Side-chain substitutions in a nanobody against a type II secretion system protein

The starting design is a nanobody (VHH) of 116 residues that sits against a mostly helical surface of its target, a type II secretion system protein. It makes contact through its three binding loops, CDR1, CDR2 and CDR3, and part of its framework. All structures and binding outcomes described here are computed predictions rather than measurements.

The target, possibly one domain of the full protein: MHKQAILTQLGYGLTPSTEAQLDRVIAHTVGFENVEKHLIALHDALKAYHGFVALSSNKDYFKIKNEAPSSEMIEEVNDMILKWSAKYKITVEKVPNKNTYYVIGYKS

The starting nanobody: QLQLVESGGGLVQAGGSMRLSCAASGSVLIINMGWHRQAPGKQRELVAAILGMFIEYDDSVKGRFTISRDNTKNTVYLQMNSLKVEDTAVYYCARYKGSTGIVRYWGQGTQVTVSS

Predicted starting complex, target first:
């Protein structure tokens, strides 16, 4: 899957700036070839549950955002993200005090 | 007051097909949902579950039953094919607490009766 397709699937415009950002994020993501399809699948699944995948502006990571409107829904969506992480051996790191996870990469 | 409303049950001949529906209220998410069944004199048992992005089936229904969900209708389905008399039971929709398997809410149940 080419980087322009990734940007489009994540809802980004195709500009030199977004393409350069994606290049940095992909280069910074450990084992991205083992992450890409699962990350896109997670993005698509989360859209029904107040979640999505985005590019971080300040850490060169993909991030998984959980914007569910109640504590119960937040808990359910976080559980979904963590189960996905465990299943595919994709390490995530929770941003302190936010319902947001950085995607570190594939590692067993 | 009901979070989960099952429909679609009834009488069917062995070898037949039936689809059950479980409509969830608009205030709940259908991330972790399942179908359980209780035959007369037996304990309620798992039939199928969707846990996040993953699906599990009891071995007795694998290949015959399919669980699915439609988020636009906030509804979970159980497609039951190749029905057997031993599938006769009250079928309950369940909403779990996370992916734990612990049932947070049960539906009222819908009777499925498979005749020979």
């Amino acid at each position: 899957m080419h980087k322009q397709a990734i940007l489009t699937q994540l809802g980004y415009g195709l500009t030199p700036s977004t393409e350069a950002q994606l290049d940095r994020v992909i280069a910074h993501t450990v084992g991205f070839e083992n992450v890409e399809k699962h990350l896109i699948a997670l993005h698509d699944a989360l859209k029904a549950y107040h979640g999505f995948v985005a590019l971080s502006s300040n850490k060169d990571y993909f991030k998984i955002k959980n914007e569910a409107p109640s504590s119960e829904m937040i808990e359910e969506v976080n559980d979904m993200i963590l189960k996905w992480s465990a299943k595919y051996k994709i390490t995530v790191e929770k941003v302190p005090n936010k319902n947001t996870y950085y995607v570190i990469g594939y590692k067993s | 007051q009901l979070q989960l409303v099952e429909s679609g049950g009834g009488l069917v001949q062995a070898g037949g097909s039936m689809r059950l529906s479980c409509a969830a209220s608009g205030s709940v998410l259908i991330i972790n949902m399942g179908w359980h069944r209780q035959a007369p004199g037996k304990q309620r048992e798992l039939v199928a579950a969707i846990l996040g992005m993953f699906i599990e089936y009891d071995d007795s229904v694998k290949g015959r039953f399919t669980i699915s969900r439609d988020n636009t209708k906030n509804t979970v389905y159980l497609q039951m094919n190749s029905l057997k008399v031993e599938d006769t039971a009250v079928y309950y929709c369940a909403r779990y607490k996370g992916s734990t398997g612990i049932v947070r809410y049960w539906g009222q149940g819908t009777q499925v009766t498979v005749s020979s």

Numbering runs sequentially along each chain and follows no antibody scheme. In CDR1, Leu29 rests against target Tyr49 and Met73, and Ile31 lies among target Tyr49, Glu76, Val77 and Met80. In CDR2, Met53 occupies a hydrophobic patch formed by target Ala41, Leu42, Ala45, Met80 and Trp84, while Phe54 meets target Lys83, Trp84, Lys87 and Tyr88.

CDR3 makes more polar contacts. Arg95 forms salt bridges with target Glu72 and Glu76, Arg104 also pairs with Glu72, and Ser99 hydrogen-bonds to target Asp79. Framework residues Arg69 and Asn71 hydrogen-bond to target Tyr49. Each variant is made from, and compared with, the best design so far, called the parent.

The first variant has valine in place of Ile30 and tryptophan in place of Phe54, and it ranks worse. In CDR1, either residue at position 30 only grazes target Tyr49. The tryptophan keeps the phenylalanine's neighbors and adds a hydrogen bond to target Tyr88, but binder Ile31 loses contact with target Met80. An added hydrogen bond does not guarantee a better design, and the starting nanobody remains the parent.

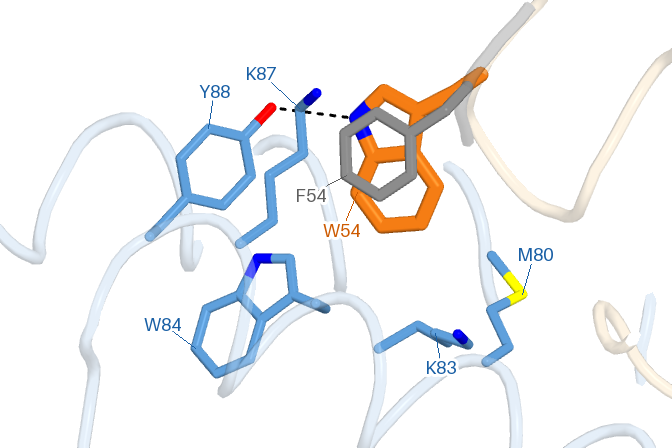
Tryptophan (orange) in place of Phe54 (gray), with target Met80, Lys83, Trp84, Lys87 and Tyr88 in blue. Each close-up shows one of several predicted models, with close polar atoms joined by dashes; the text goes by what most predictions agree on, which may be fewer bonds.

With tyrosine in place of Leu29 and tryptophan in place of Phe54, predicted binding is essentially unchanged. The tyrosine reaches further than leucine, to target Ala68 and Val77, and hydrogen-bonds to target His50 and the backbone of Tyr49. The tryptophan again bonds to target Tyr88. The contacts do not explain why this richer interface brings no gain, and neither substitution is kept.

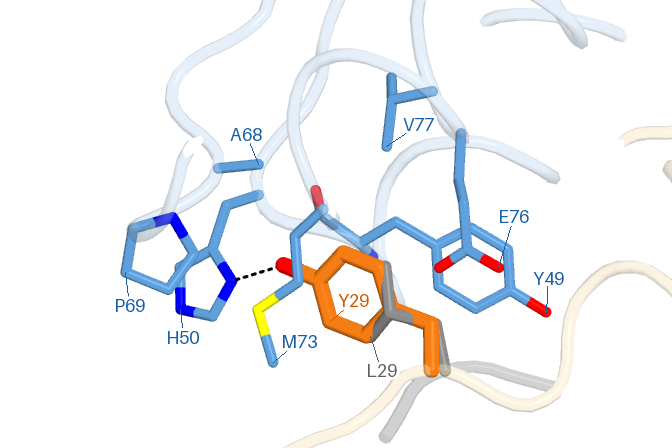
Tyrosine in place of Leu29, near target Tyr49, His50, Ala68, Met73 and Val77.

A variant with leucine in place of Ile30 and tryptophan in place of Ser99 ranks far worse, and it cannot be placed reliably on the target. In the parent, Ile30 is peripheral, whereas Ser99 bonds to target Asp79 and lies against Lys83. A bulky indole ring may not fit there, although there are no dependable new contacts to confirm this.

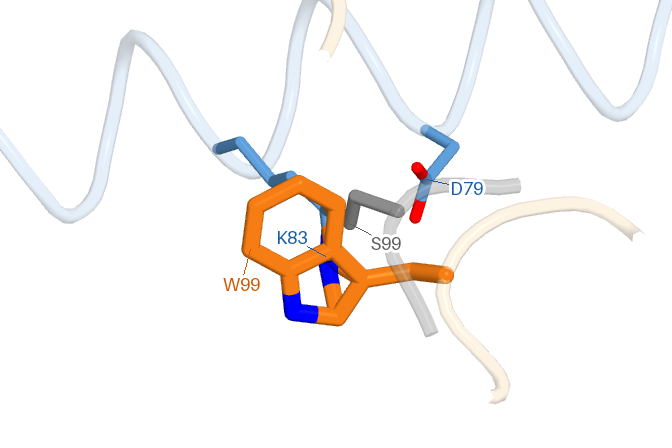
Tryptophan in place of Ser99, with target Asp79 and Lys83.

Isoleucine in place of Met53, together with threonine in place of Ile102, greatly reduces predicted binding. No trustworthy arrangement of the complex emerges. Ile102 in CDR3 has no consistent target contact in the parent, so suspicion falls on position 53. Isoleucine is hydrophobic, but it branches close to the backbone and may fit the patch around target Leu42 and Trp84 less well than long, flexible methionine.

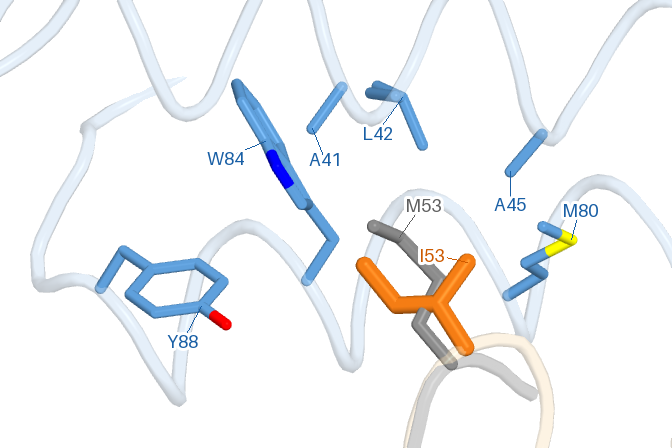
Isoleucine in place of Met53, with target Ala41, Leu42, Ala45, Met80, Trp84 and Tyr88.

Putting serine in place of Arg95 and glutamine in place of Arg104 is expected to reduce affinity. The salt bridges to target Glu72 and Glu76 disappear: Ser95 makes no lasting contact, and Gln104 offers only a hydrogen bond to Glu72. Binder Leu29 also loses target Tyr49. This acidic stretch of helix probably favors positive charge opposite it, though the two arginines' contributions cannot be separated.

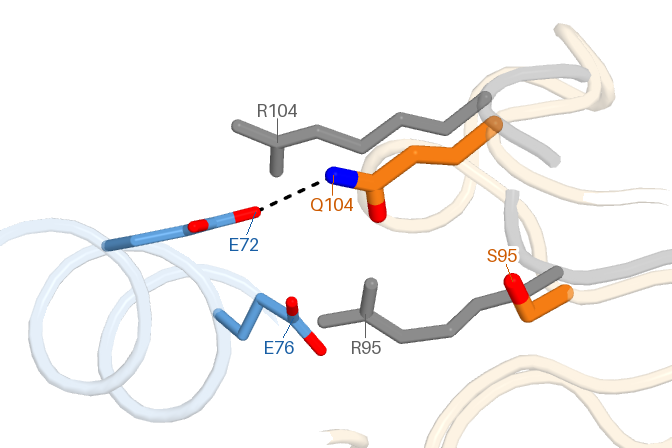
Serine in place of Arg95 and glutamine in place of Arg104, with target Glu72 and Glu76.

Lysine in place of Ile30 and glutamine in place of Phe54 give a variant that ranks far worse. Its position on the target is uncertain. Glutamine removes the ring that meets target Trp84, Tyr88 and the neighboring lysines, which is a plausible cause, but the new charge in CDR1 could also contribute.

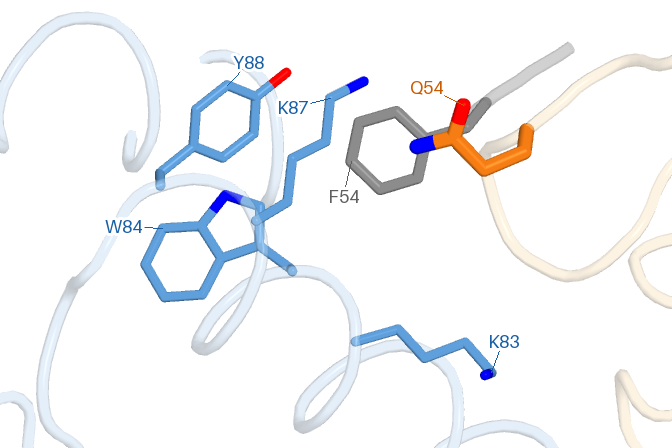
Glutamine in place of Phe54, with target Lys83, Trp84, Lys87 and Tyr88.

When isoleucine in place of Met53 is paired with leucine in place of Gly101, predicted binding is sharply reduced, and no reliable complex is modelled. Gly101 in CDR3 does not engage the target consistently in the parent. Two variants with Ile53 now fare alike despite different companion substitutions, which strengthens the inference that the hydrophobic patch suits methionine's shape.

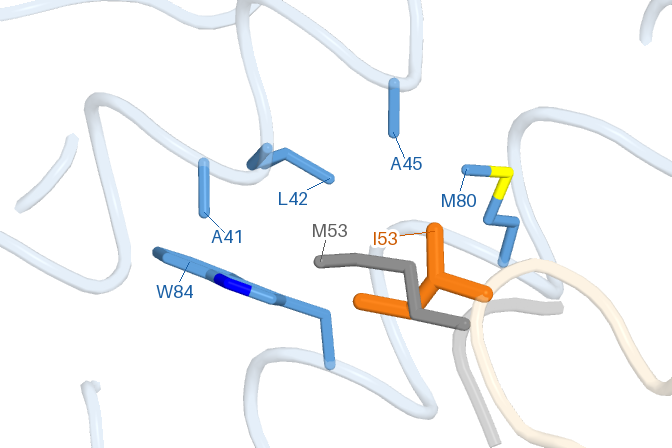
Isoleucine in place of Met53, with target Ala41, Leu42, Ala45, Met80 and Trp84.

The next variant has asparagine in place of Gly98 and leucine in place of Gly101, and it ranks better. Gly98 hardly reaches target Asp79, whereas asparagine has a side chain to lay against it. Leu101 finds no regular partner on the target. The gain may come from the new contact, or from a less flexible CDR3 once two glycines are replaced. This variant becomes the parent.

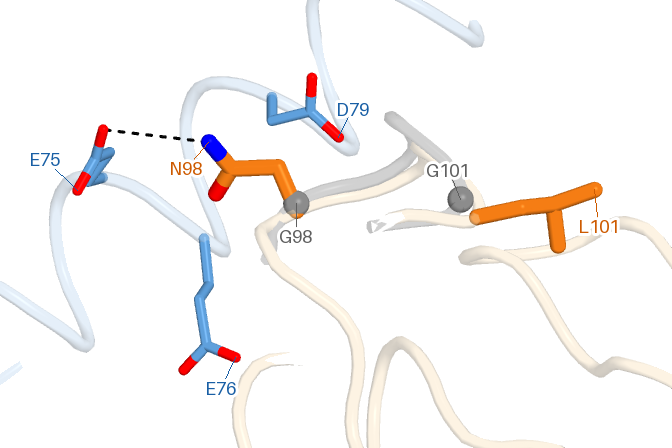
Asparagine in place of Gly98 and leucine in place of Gly101, with target Glu75, Glu76 and Asp79.

With tryptophan in place of Phe54 and leucine in place of Asn98, predicted binding is improved. In this parent Phe54 contacts only target Lys87 and Tyr88, and the larger ring also covers Lys83 and Trp84. Leu98 extends the contact from target Asp79 to Glu75 and Glu76. Acidic side chains have nonpolar carbons below their charged tips, which may be why leucine suits them. Both substitutions are carried forward, though the earlier Trp54 variants caution against crediting tryptophan alone.

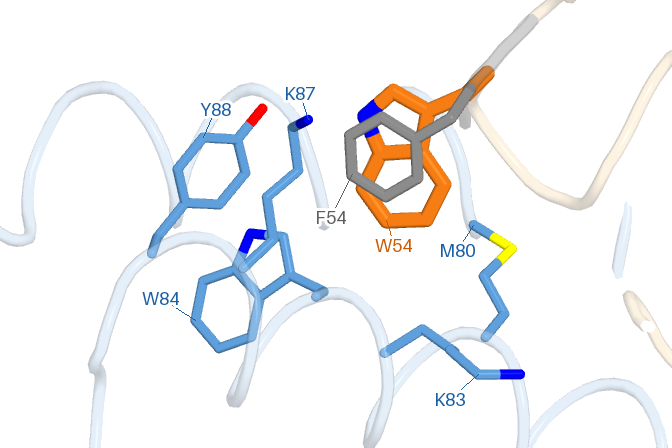
Tryptophan in place of Phe54, beside target Met80, Lys83, Trp84, Lys87 and Tyr88.

Isoleucine in place of Ser27 and glycine in place of Ser99 are expected to reduce affinity greatly. The prediction settles on no convincing placement. In the parent, Ser27 in CDR1 only brushes target Met73, while Ser99 hydrogen-bonds to target Asp79 and Lys83. Glycine removes the hydroxyl and may loosen the loop, although added bulk at position 27 cannot be excluded as the cause.

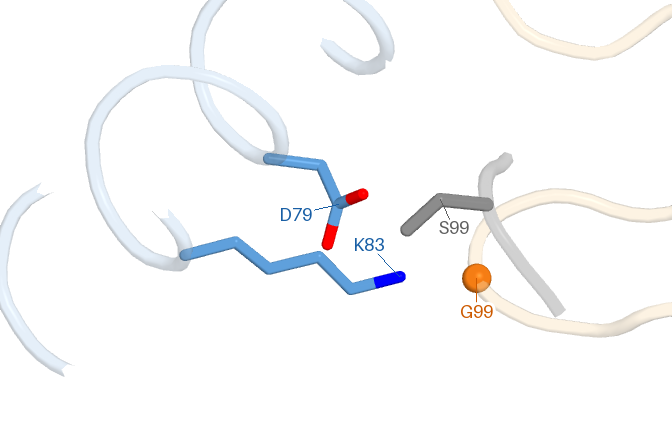
Glycine in place of Ser99, with target Asp79 and Lys83.

A variant carrying methionine in place of Ile31 and threonine in place of Ser99 ranks better. Met31 has the same target neighbors as isoleucine, namely Tyr49, Glu76, Val77 and Met80, and may adapt to them more easily. Thr99 preserves the bonding to target Asp79, rests against Lys83 and now has a backbone hydrogen bond with that lysine. Binder Arg69 also settles against target Tyr49. Either substitution could be responsible, and both enter the new parent.

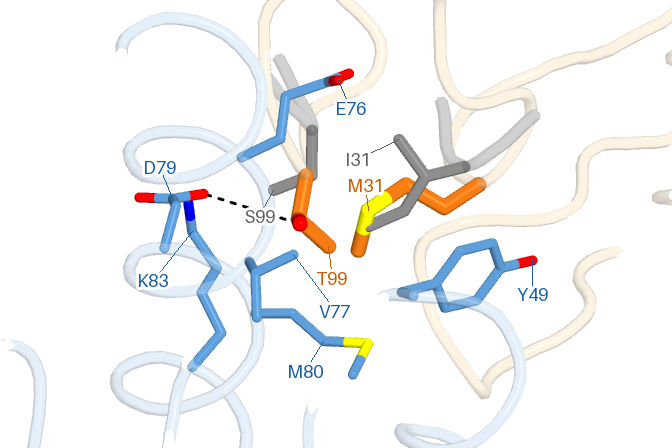
Methionine in place of Ile31 and threonine in place of Ser99, with target Tyr49, Val77, Asp79, Met80 and Lys83.

With phenylalanine in place of Trp54 and serine in place of Thr99, predicted binding is reduced. The parent's Trp54 spans target Met80, Lys83, Trp84, Lys87 and Tyr88 and hydrogen-bonds to Tyr88. Phenylalanine retains only the packing with Lys87 and Tyr88. Ser99 still bonds to target Asp79 and Lys83 but lacks the backbone bond and packing with the lysine. The smaller side chains appear to cover this helix less well.

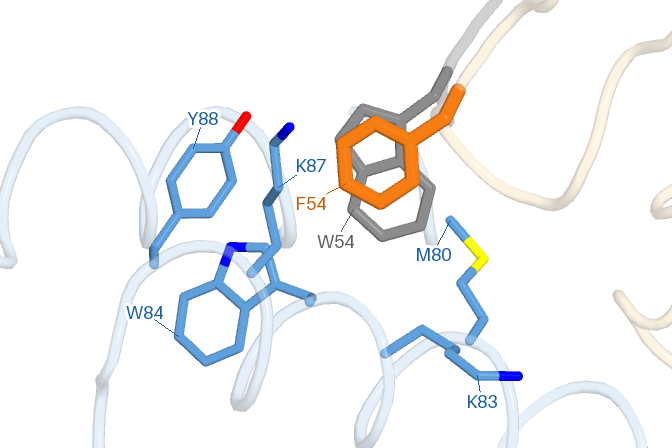
Phenylalanine in place of Trp54, with target Met80, Lys83, Trp84, Lys87 and Tyr88.

Combining tyrosine in place of Leu29 with glutamine in place of Met53 yields a variant that ranks far worse and has no dependable bound position. The parent's Leu29 contacts only target Met73, and tyrosine is tolerated there in an earlier variant, so glutamine is the likelier cause. It resembles methionine in length but would bring a polar amide into the hydrophobic patch.

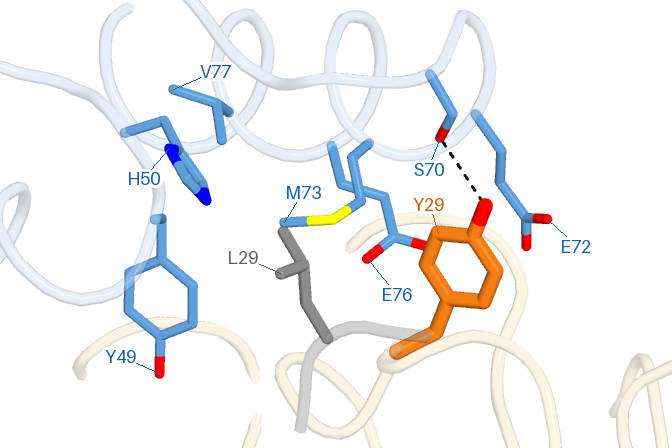
Tyrosine in place of Leu29, with target Tyr49, His50, Glu72, Met73 and Val77.

Isoleucine in place of Met31, along with phenylalanine in place of Trp54, is expected to reduce affinity. Position 31 keeps the same neighbors, so its contacts explain little. Phe54 again touches only target Lys87 and Tyr88, and binder Thr99 loses its backbone bond with target Lys83. A new backbone hydrogen bond between binder Ile30 and target Tyr49 apparently does not compensate. Both returns to phenylalanine suggest that tryptophan helps this parent, though neither isolates it.

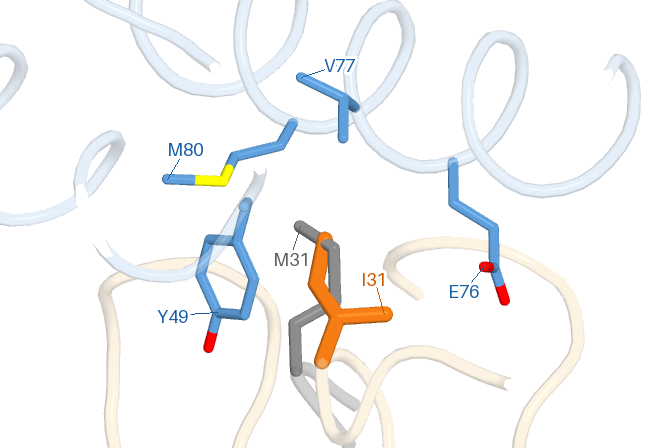
Isoleucine in place of Met31, among target Tyr49, Glu76, Val77 and Met80.

Given leucine in place of Trp54 and arginine in place of Leu98, the nanobody ranks far worse. Leu54 reaches only target Lys87, giving up most of the surface that tryptophan covers. Arg98 touches target Glu75 and Asp79 but loses Glu76 and forms no salt bridge, so nearby acidic residues do not ensure that a positive charge finds a partner. Binder Arg69 also loses its packing with target Tyr49.

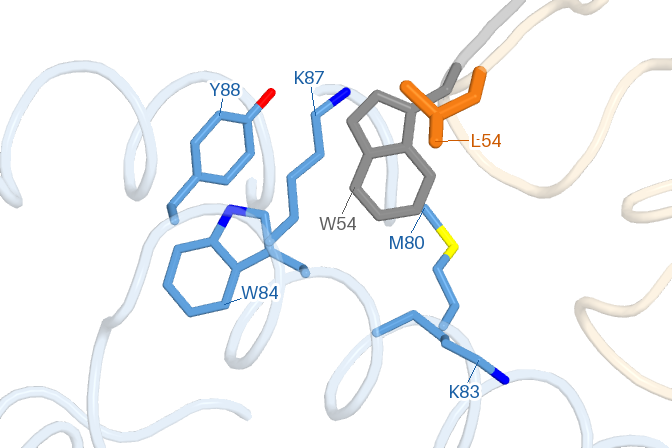
Leucine in place of Trp54, with target Met80, Lys83, Trp84, Lys87 and Tyr88.

With histidine in place of Leu29 and isoleucine in place of Leu98, predicted binding is greatly reduced. His29 keeps target Met73 and adds Tyr49, while binder Arg69 stops resting against that tyrosine. Ile98 keeps target Glu75 and Asp79 but loses Glu76, perhaps because it branches nearer the backbone. These modest contact changes do not fully explain so large a drop.

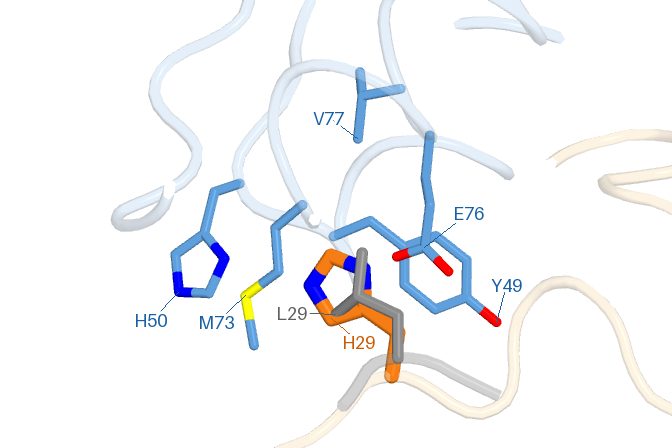
Histidine in place of Leu29, near target Tyr49, His50 and Met73.

Tyrosine in place of Asn32 and histidine in place of Leu98 produce a variant that ranks far worse. In CDR1, Asn32 only skims target Glu76, whereas tyrosine lies against it and hydrogen-bonds to its backbone. His98, however, contacts only target Asp79. Binder Trp54 also loses its packing with target Tyr88, and binder Thr99 its backbone bond with target Lys83. The local gain seems outweighed by losses along the helix.

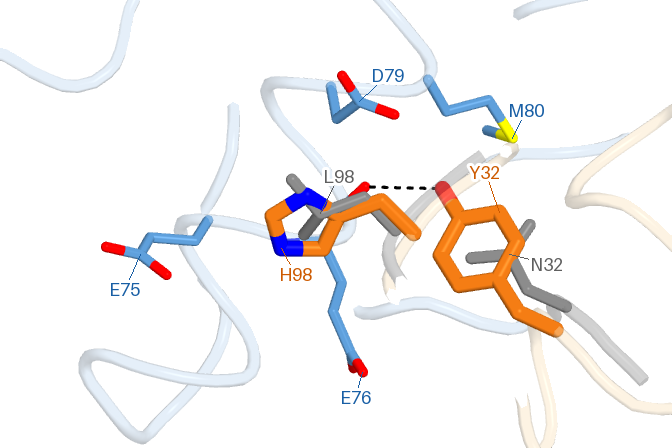
Tyrosine in place of Asn32 and histidine in place of Leu98, with target Glu75, Glu76, Asp79 and Met80.

Pairing tyrosine in place of Leu29 with histidine in place of Leu98 is expected to reduce affinity sharply. Tyr29 spreads beyond target Met73 to Tyr49, His50, Ala68 and Val77, with the same hydrogen bonds as before. His98 again loses target Glu75 and Glu76, and binder Arg69 loses its packing with target Tyr49. Every replacement of Leu98 so far drops the Glu76 contact and ranks far worse, which points to leucine's importance, although each comes with a second substitution.

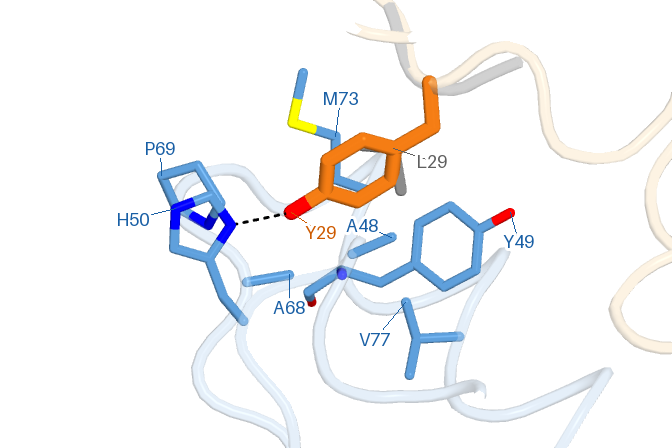
Tyrosine in place of Leu29, with target Tyr49, His50, Ala68, Met73 and Val77.

Leucine in place of Thr99 and aspartate in place of Thr100 leave predicted binding about unchanged. Leu99 gives up the side-chain bond to target Asp79 and the backbone bond with Lys83, but it keeps the backbone bond with Asp79 and lies against target Met80 and Lys83. Nonpolar contact may offset the lost bonds. Thr100 is only marginally in touch with target Lys83, and aspartate makes no stable contact. The parent is retained.

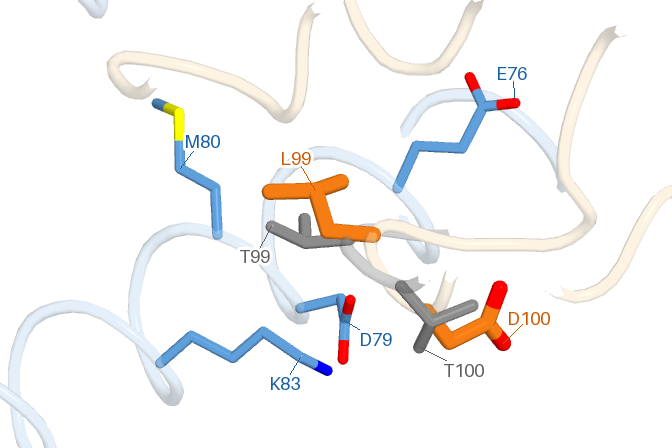
Leucine in place of Thr99 and aspartate in place of Thr100, with target Asp79, Met80 and Lys83.

The best design overall is that parent, with methionine in place of Ile31, tryptophan in place of Phe54, leucine in place of Gly98, threonine in place of Ser99 and leucine in place of Gly101. It ranks far better than the starting nanobody, and its interface is predicted with confidence.

Its sequence: QLQLVESGGGLVQAGGSMRLSCAASGSVLIMNMGWHRQAPGKQRELVAAILGMWIEYDDSVKGRFTISRDNTKNTVYLQMNSLKVEDTAVYYCARYKLTTLIVRYWGQGTQVTVSS

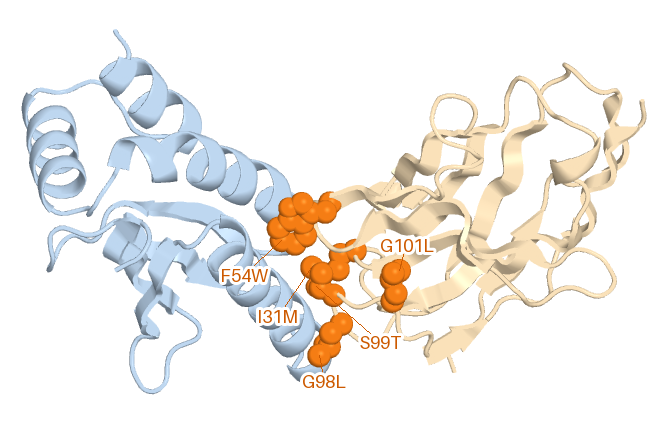
The whole final complex, with the target in pale blue, the nanobody in pale orange and the side chains that differ from the start as orange spheres.

Against this target, the predictions favor a binder that covers the helical surface from Glu72 to Tyr88 with well-fitted nonpolar side chains. In CDR2, that means methionine at position 53 for the patch around target Leu42, Met80 and Trp84, and a large aromatic at 54, preferably tryptophan when Leu98 is present. In CDR1, it means a hydrophobic residue at 31 against target Tyr49, Val77 and Met80, with methionine in the best combination. Leucine suffices at 29, and framework Arg69 supports the contact with target Tyr49.

In CDR3, the predictions favor keeping the arginines, with Arg95 facing target Glu72 and Glu76, and leucine at 98 across target Glu75, Glu76 and Asp79. Position 99 accepts serine, threonine or leucine, all of which keep a backbone hydrogen bond with target Asp79, and the best design has threonine. Leu101 comes along without a demonstrated role.

The predictions disfavor isoleucine or glutamine at 53, leucine or glutamine at 54, arginine, isoleucine or histidine at 98, glycine or tryptophan at 99, and removing Arg95 and Arg104 together. Since the substitutions come in pairs, these preferences are inferences, firmest where several variants agree. Extra hydrogen bonds from positions 29 or 32 accompany no predicted gain, so preserving the fit at 53, 54 and 98 comes first.